# Nanobody mutants against a Flavobacteriaceae barstar domain protein

A phenylalanine set in a helix was the most distinctive residue of the site, which also took in a strand and nearby loops. The target was a barstar (barnase inhibitor) domain-containing protein from Flavobacteriaceae, and the binder was a nanobody (VHH). All structures and effects were computed rather than measured, each effect resting on how a structure prediction model scored the interface.

Target sequence: MKDKPISKNSKRKIFINGNICHNREDFWNAYTKEIDPESAKHFGKNLDAFNDAISAAGPGYPGECTIEITGTENLNKIFGTENFQYIIELLTKADFVDLITQEN

Starting nanobody: ELQLVESGGGLVQAGGSLTVSCAASGSGFLIQREGWSRQAPGKERELVAEIRAQGYNNYADTVKGRFTISRDNAKNTLYLQMNSLKPEDTAMYYCAAHAVDMETFVPSRYWGQGTQVTVSG

Computed backbone of the complex, before any changes:
């Protein structure tokens, strides 16, 4: 199966190592390190801000990208299942994101 | 656990029309995108049409204007309407979905077993 992106040469990779996160802030900090600094500057580092960033291209918008998240088992514990499912849902529904995950 | 079952393939005359269907079943999955690929004898599998969760449709150049992909969310069924069929459209048609298992958060690609479309004439 071929995943033809709408935009060529715009796919960049964002890596988040969830295994070394101890709390939600560690996850948000890891995310903001990977995005454009001007976009990161005003990112609110919470679920509502992330929804705005992904769904409405607000502060924290990552652009077209591949996002790889490792340690999803740990992140699920950190956020709780409902909140982490919401994060994954936002990323899954975003047409401009290719998502890759690993439990460890 | 996510299962895709195609139906509706068959023999059709050149210039004719055919609809193929793909029923999805399984719980705990969030589908990001789904579509149709085809493989003719001696050829590589190619993407024919794809629809994303936000409703964007993408088509191979060879089928644009003749094929239409759509989804019935109530029936959890994907359709490919094929009009103005040509002998070159003869292939095994596969349904595919990219979906996330919401228990493990692992995205994967799932395939059906395919339905044969044969265009004569």
């Amino acid at each position: 199966m071929k995943d033809k992106p709408i935009s060529k040469n715009s796919k960049r990779k964002i890596f988040i190592n969830g295994n070394i996160c101890h709390n939600r802030e560690d996850f948000w900090n890891a995310y903001t390190k990977e995005i454009d600094p001007e976009s990161a500057k005003h990112f609110g580092k919470n679920l509502d801000a992330f929804n705005d960033a992904i769904s409405a291209a607000g502060p924290g918008y990552p652009g077209e990208c591949t996002i790889e998240i490792t340690g999803t088992e740990n992140l699920n514990k950190i956020f709780g299942t409902e909140n982490f499912q919401y994060i994954i849902e936002l990323l899954t529904k975003a047409d401009f994101v290719d998502l890759i995950t690993q439990e460890n | 656990e996510l299962q895709l079952v195609e139906s509706g393939g068959g023999l059709v005359q050149a210039g004719g029309s055919l609809t193929v269907s793909c029923a999805a079943s399984g719980s705990g999955f969030l589908i990001q995108r789904e579509g149709w690929s085809r493989q003719a004898p001696g050829k590589e599998r190619e993407l024919v049409a794809e629809i994303r969760a936000q409703g964007y449709n993408n088509y191979a150049d060879t089928v644009k204007g003749r094929f239409t992909i759509s989804r019935d969310n109530a029936k959890n069924t994907l359709y490919l309407q094929m009009n103005s069929l040509k002998p070159e459209d003869t292939a095994m048609y596969y349904c595919a979905a990219h979906a996330v298992d919401m228990e493990t958060f692992v995205p994967s690609r799932y395939w059906g077993q395919g339905t044969q479309v044969t265009v004569s004439g």

Residues were numbered sequentially along each chain, not by an antibody scheme. Each mutant was made from the running best, initially the starting nanobody, and compared with it.

(1) The first mutant changed arginine 33 to asparagine in CDR1 and threonine 104 to isoleucine in CDR3. Arg33 had formed salt bridges with target Asp3 and Asp98, while Thr104 had only grazed target Thr72 and Glu103. The result was a large predicted loss, and the pair was dropped. The mutant could not be placed reliably on the target, leaving no contacts to explain the loss.

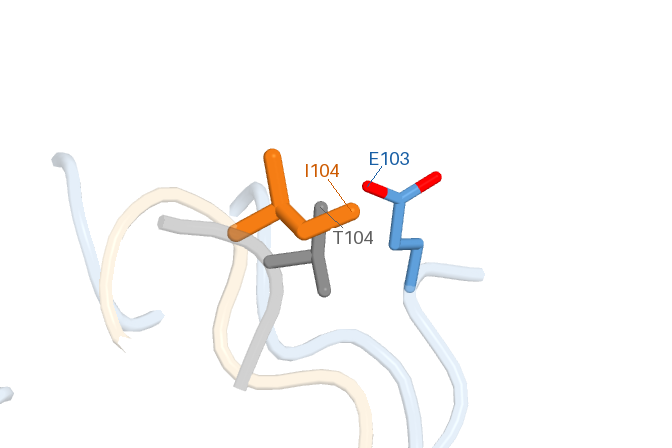
Threonine 104 to isoleucine near target Glu103, with the old side chain in gray, the new one in orange and target residues in blue. Each close-up shows one of several predicted models, with close polar atoms joined by dashes; the discussion ignores those that don't recur across predictions.

(2) Leucine 30 to isoleucine in CDR1 was paired with arginine 109 to histidine in CDR3. Leu30 had rested against target Glu89 and Thr92, and Arg109 had lain against target Met1 and hydrogen-bonded to its backbone. The mutant scored level with the running best and was not kept. In a shifted pose, His109 had no steady partner, while Ile30 kept leucine's contacts and, along with binder Ala53, reached target Lys93. The added contacts may have offset the lost ones.

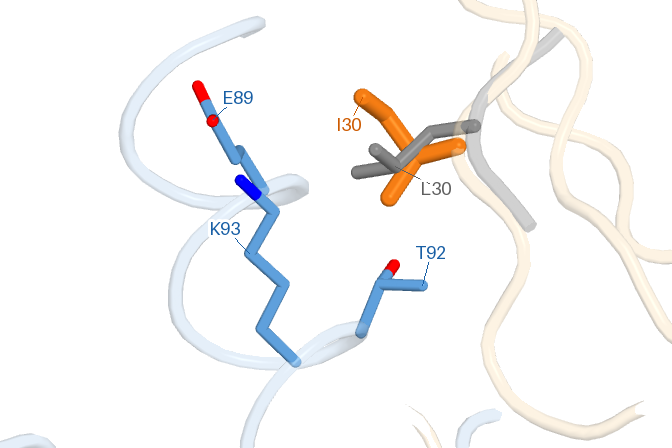
Leucine 30 to isoleucine, with target Glu89, Thr92 and Lys93.

(3) Glutamine 32 to leucine in CDR1 came with histidine 98 to tyrosine in CDR3. Gln32 had touched target Thr92 and hydrogen-bonded to the target backbone at Thr92 and Val97; His98 had only brushed target Asp3. This mutant scored far below the running best and was discarded. No dependable pose emerged, so neither the cause nor the mutation responsible could be identified.

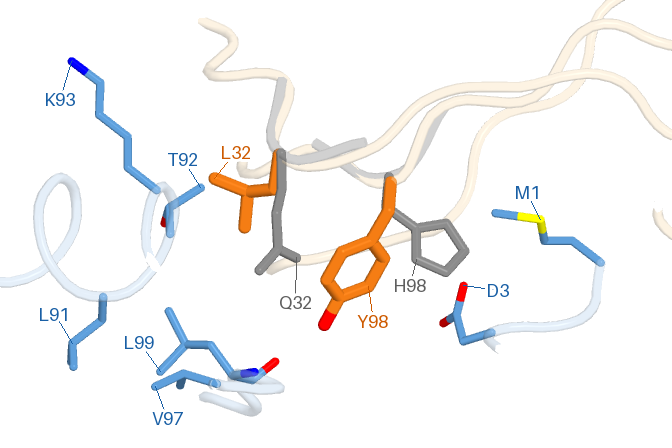
Glutamine 32 to leucine and histidine 98 to tyrosine, laid onto the earlier design's pose, with target residues including Asp3, Thr92, Val97 and Leu99.

(4) The next mutations were arginine 33 to lysine in CDR1 and tyrosine 56 to arginine in CDR2. Arg33 had paired with target Asp3 and Asp98, and Tyr56 had made marginal contact with target Asp95. A predicted gain followed, and the mutant became the running best. Lys33 held no steady contact, Arg56 remained at the fringe of Asp95, and binder Gln54 now leaned on target Lys93. These contacts did not readily explain the gain, although the arginine's salt bridges were evidently dispensable.

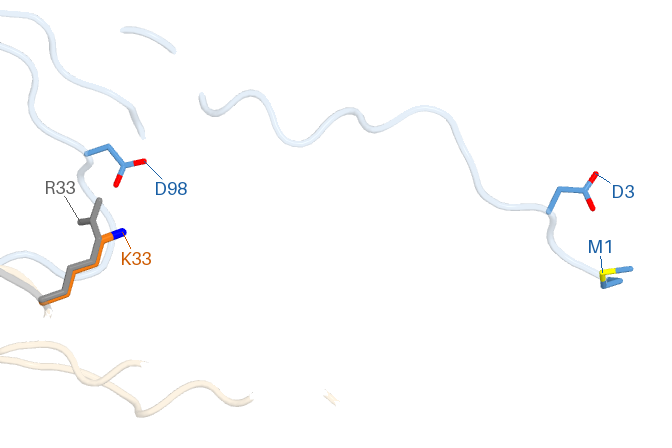
Arginine 33 to lysine, with target Met1, Asp3 and Asp98.

(5) Leucine 30 to lysine in CDR1 was combined with glutamine 54 to asparagine in CDR2. Leu30 had lain against target Glu89 and Thr92, and Gln54 against target Lys93. The mutant scored below the running best and was set aside. It adopted a different pose, with Lys30 touching Thr92 and bonding to its backbone, and Asn54 scarcely reaching target Asp98. Poorer packing along the target helix may have been the cost, through either mutation.

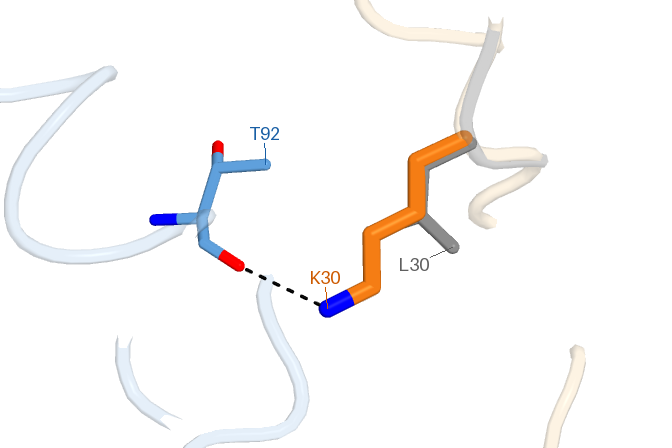
Leucine 30 to lysine beside target Thr92, with the old binder laid onto the new pose.

(6) Arginine 52 to glycine in CDR2 accompanied aspartate 101 to asparagine in CDR3. In the running best, Arg52 had only skimmed target Asp95, and Asp101 had lacked a steady partner. The pair gave a large predicted gain and was carried forward. Neither new residue added a contact, but the pose shifted: binder Leu30 and Ala53 met target Lys93, and binder Lys33 formed a salt bridge with target Asp98. The benefit therefore seemed to come from reseating the binder, and could not be assigned to either mutation alone.

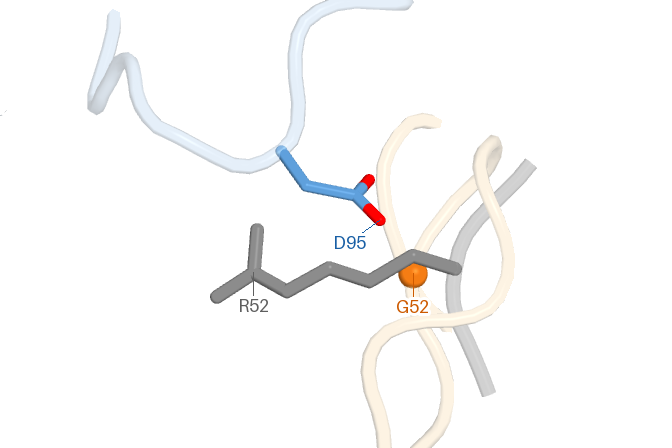
Arginine 52 to glycine, with target Asp95.

(7) Proline 107 to threonine was a single mutation in CDR3, where the proline had rested on target Thr101. The mutant scored far above the running best and replaced it. Thr107 lay along target Leu99, Ile100 and Thr101 and hydrogen-bonded with Thr101, including backbone to backbone. Binder Gln32 exchanged its bond to the target backbone at Thr92 for bonds at Leu91 and Leu99, while binder Gln54 lost some contacts. Proline lacks a backbone amide hydrogen, so replacing it probably let CDR3 pair with the target strand.

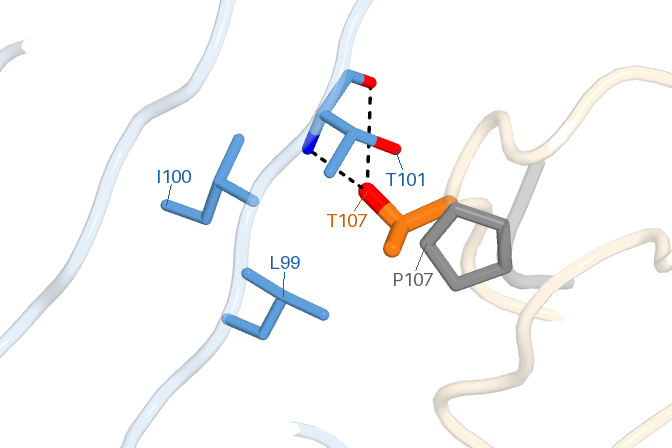
Proline 107 to threonine, with target Leu99, Ile100 and Thr101.

(8) Glutamine 32 to phenylalanine in CDR1 was tested with alanine 53 to serine in CDR2. Gln32 had bonded to the target backbone at Leu91, Val97 and Leu99 and touched Thr92, Asp98 and Leu99; Ala53 had contacted target Lys93 and Asp95. The prediction hardly moved, and neither mutation was kept. Phe32 lost the hydrogen bonds but still covered Thr92 and Leu99, while Ser53 added bonds to Asp95 and the Thr92 backbone. Ring packing or the new hydroxyl may have compensated.

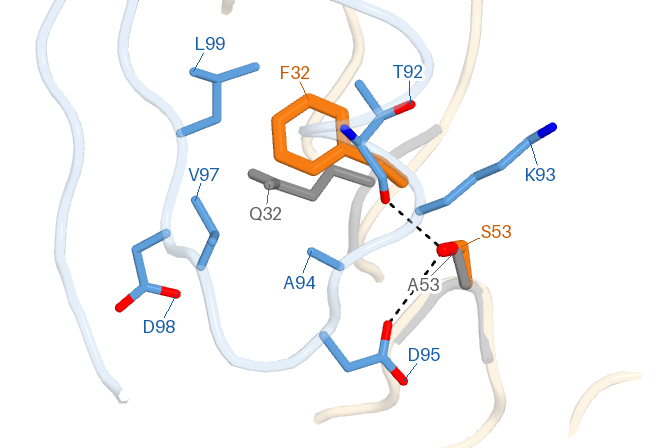
Glutamine 32 to phenylalanine and alanine 53 to serine, with target residues including Thr92, Lys93, Asp95 and Leu99.

(9) Asparagine 58 to isoleucine altered a CDR2 residue that had just reached target Ile6. There was no clear predicted gain or loss, and the running best stood. Ile58 settled against Ile6, a natural hydrophobic pairing, but binder Gln32 lost its bonds to target Leu91 and Val97, possibly cancelling any benefit.

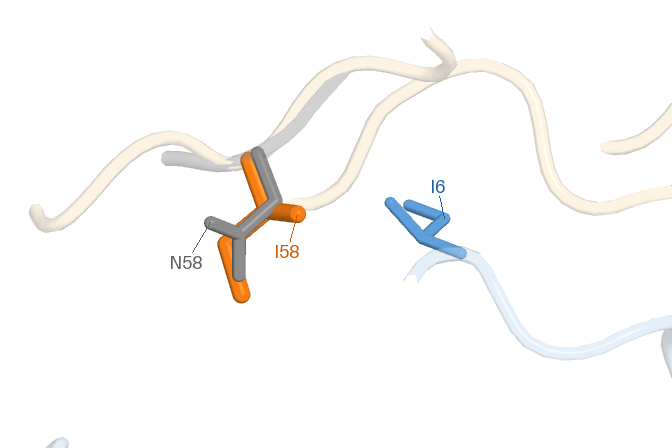
Asparagine 58 to isoleucine, with target Ile6.

(10) Methionine 102 to leucine changed a CDR3 residue that had spanned Gln85, Ile88 and Glu89 on the target helix. The mutant scored about the same and was not adopted. The shorter, branched Leu102 reached only Gln85, while binder Lys33, Glu44 and Asn58 gained contacts with target Asp95, Lys4 and Ile6, respectively. Methionine's full reach thus appeared unnecessary.

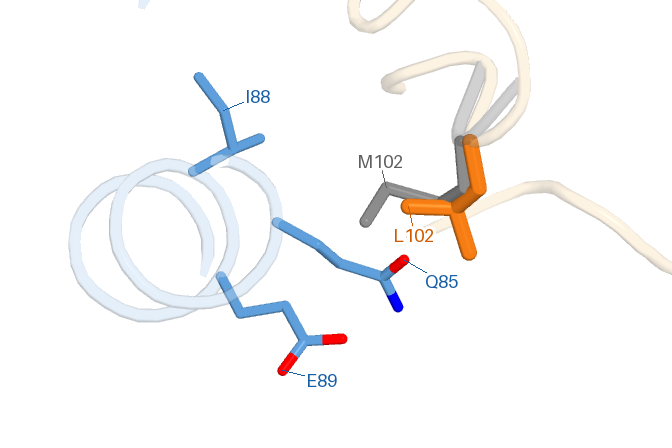
Methionine 102 to leucine, with target Gln85, Ile88 and Glu89.

(11) Arginine 56 to tyrosine in CDR2 was joined by phenylalanine 105 to isoleucine in CDR3. Arg56 had formed a salt bridge with target Glu64 and contacted Asp95; Phe105 had nestled among target Asn76, Thr81, Phe84, Gln85 and Ile88. The outcome was a predicted loss, so the running best remained. Tyr56 held Asp95 without the salt bridge. Ile105 touched target Thr72, Phe84 and Ile88 but missed the ring's other partners. The lost charge pair, the reduced coverage of the helical patch, or both could have been responsible.

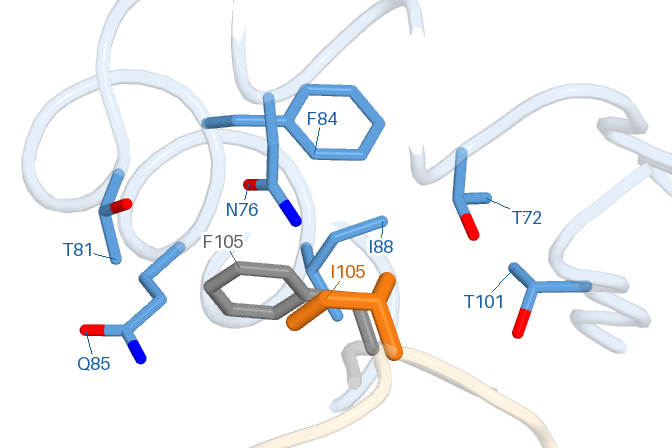
Phenylalanine 105 to isoleucine, with target residues including Thr72, Asn76, Phe84 and Ile88.

(12) This mutant carried glutamine 54 to asparagine in CDR2 and phenylalanine 105 to serine in CDR3. Gln54 had hydrogen-bonded with target Lys93 and Asp95 and leaned on the latter, and Phe105 had occupied the patch around target Phe84. It scored far below the running best and was dropped. Asn54 preserved the hydrogen bonds but not the packing, and Ser105 lay against only target Thr72 and Phe84, its backbone still bonded to target Thr101. A small polar side chain probably left the patch underfilled, although the mutation at 54 may have contributed.

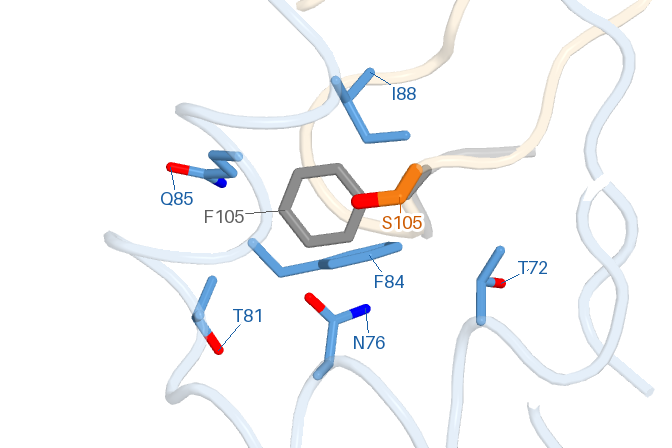
Phenylalanine 105 to serine, with target Thr72, Asn76, Thr81, Phe84, Gln85 and Ile88.

(13) Glycine 52 to histidine in CDR2 was paired with phenylalanine 105 to glutamine in CDR3. Gly52 had hardly met target Asp95, whereas Phe105 had covered the helical patch. A large predicted loss left the running best in place. His52 rested on Asp95, and Gln105 bonded to target Asn76 and touched Phe84 and Ile88, but no longer Thr81 or Gln85. A polar amide was likely a poor substitute for the ring, though its effect was not separated from the histidine's.

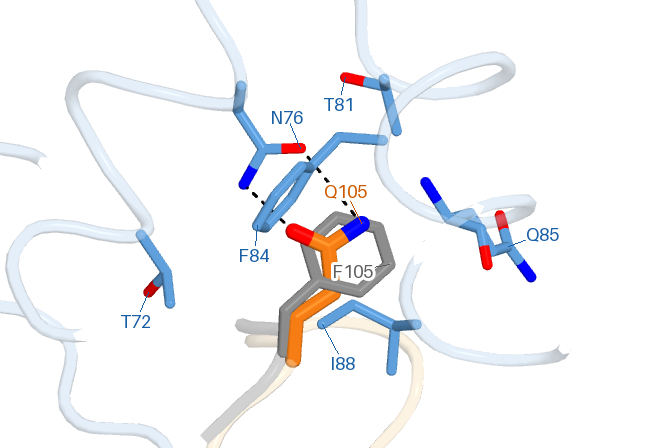
Phenylalanine 105 to glutamine, with target Thr72, Asn76, Thr81, Phe84, Gln85 and Ile88.

(14) Valine 106 to isoleucine and arginine 109 to threonine both fell in CDR3. Val106 had touched target Gln102 and Glu103, and Arg109 had formed a salt bridge with target Asp3. The mutant scored on a par with the running best and was not retained. Ile106 additionally reached target Thr72, Thr109 only grazed target Met1, and binder Thr104 lost its bond to Thr72. Binder Thr107 lost its backbone-to-backbone bond with target Thr101 but kept its other bonds there. The extra packing may have balanced these losses, or they may have mattered little.

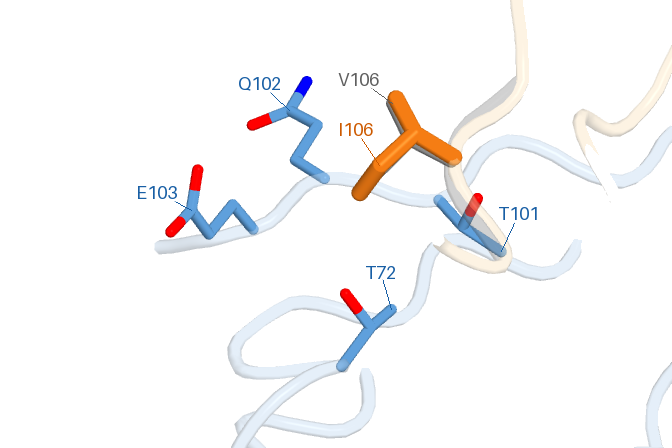
Valine 106 to isoleucine, with target Thr72, Thr101, Gln102 and Glu103.

(15) Glutamine 54 to lysine was made alone in CDR2, where Gln54 had bonded to the backbone of target Lys93 and contacted Asp95. The score was essentially unchanged, and glutamine stayed. Lys54 lay against both residues and kept the bond from its own backbone to Asp95, suggesting that the side-chain amide was not required.

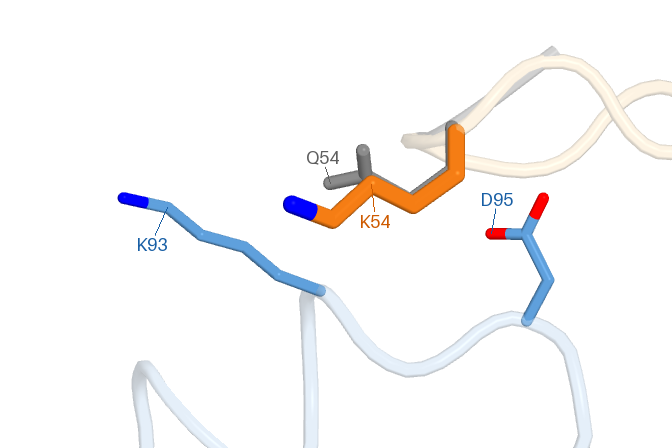
Glutamine 54 to lysine, with target Lys93 and Asp95.

(16) Glycine 52 to tyrosine in CDR2 came with arginine 109 to histidine in CDR3. Gly52 had sat at the edge of target Asp95, and Arg109 had paired with target Asp3. The mutant scored neither clearly above nor below the running best, which was retained. Tyr52 bonded to target Lys11 and Asp98 and touched Asp95 and Asp98, while His109 lay along target Asp3, Lys4 and Pro5. Binder Lys33 and Gln54 lost bonds to the target backbone, perhaps offsetting these additions. Position 52 apparently had room for a large ring.

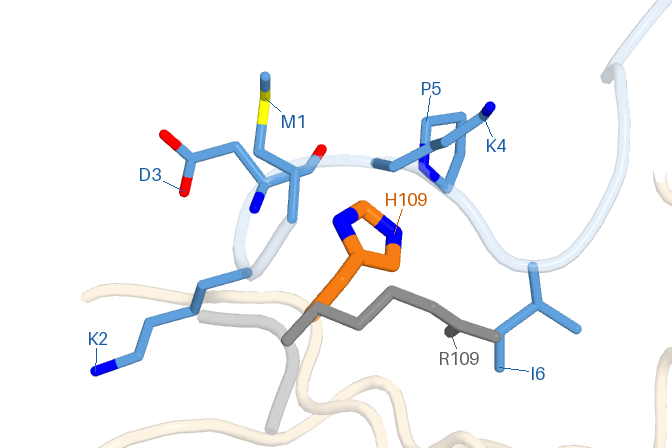
Arginine 109 to histidine, with target Met1 through Ile6.

(17) Glutamine 32 to lysine in CDR1 was combined with threonine 107 to serine in CDR3. Gln32 had bonded to the target backbone at Leu91, Val97 and Leu99, and Thr107 had run along target Leu99 to Thr101. No appreciable change was predicted, and the pair was not kept. Lys32 bonded to the target backbone at Leu91, Thr92, Ala94 and Val97. Ser107 lost threonine's packing but preserved the hydrogen bonds with Thr101, which suggested that bonding mattered more here than the methyl group.

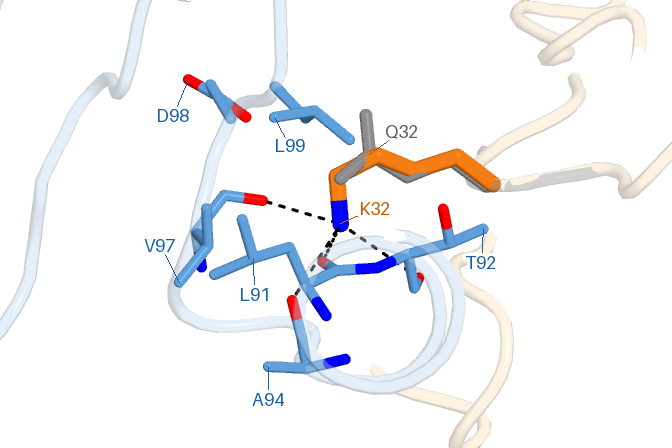
Glutamine 32 to lysine, with target Leu91, Thr92, Ala94, Val97, Asp98 and Leu99.

The best design overall was mutant 7, which scored far above the start and had a confidently predicted interface. It carried arginine 33 to lysine, arginine 52 to glycine, tyrosine 56 to arginine, aspartate 101 to asparagine and proline 107 to threonine.

Final nanobody: ELQLVESGGGLVQAGGSLTVSCAASGSGFLIQKEGWSRQAPGKERELVAEIGAQGRNNYADTVKGRFTISRDNAKNTLYLQMNSLKPEDTAMYYCAAHAVNMETFVTSRYWGQGTQVTVSG

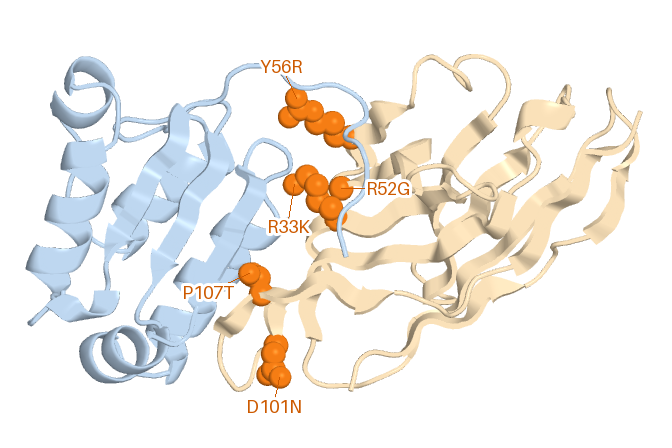
The whole final complex, with the target in pale blue, the binder in pale orange and side chains that differ from the start as orange spheres.

The predictions favored a binder whose CDR3 engaged both the target strand and the helical patch. At binder position 107 they favored threonine over proline, hydrogen-bonded to target Thr101, the only gain traced to a single mutation; serine also appeared acceptable. At 105 they favored phenylalanine against target Phe84 and Ile88. Every mutant that replaced it scored lower, the polar replacements most of all, although each carried a second mutation.

Around this core, the favored design set binder Leu30 on the target helix, Gln32 against the target backbone and the CDR2 backbone around target Asp95. Binder Lys33 and Arg56 supplied positive charges opposite target Asp98 and Glu64, and framework residues held the target's N-terminal segment. Binder positions 32, 52, 53, 54, 58, 102, 106 and 109 each accepted some substitution, and extra contacts there did not in themselves bring a predicted gain. Mutants containing Asn33 with Ile104, Leu32 with Tyr98, or Lys30 with Asn54 were disfavored as pairs. Above all, the predictions argued against proline at binder position 107 and a small or polar side chain at 105.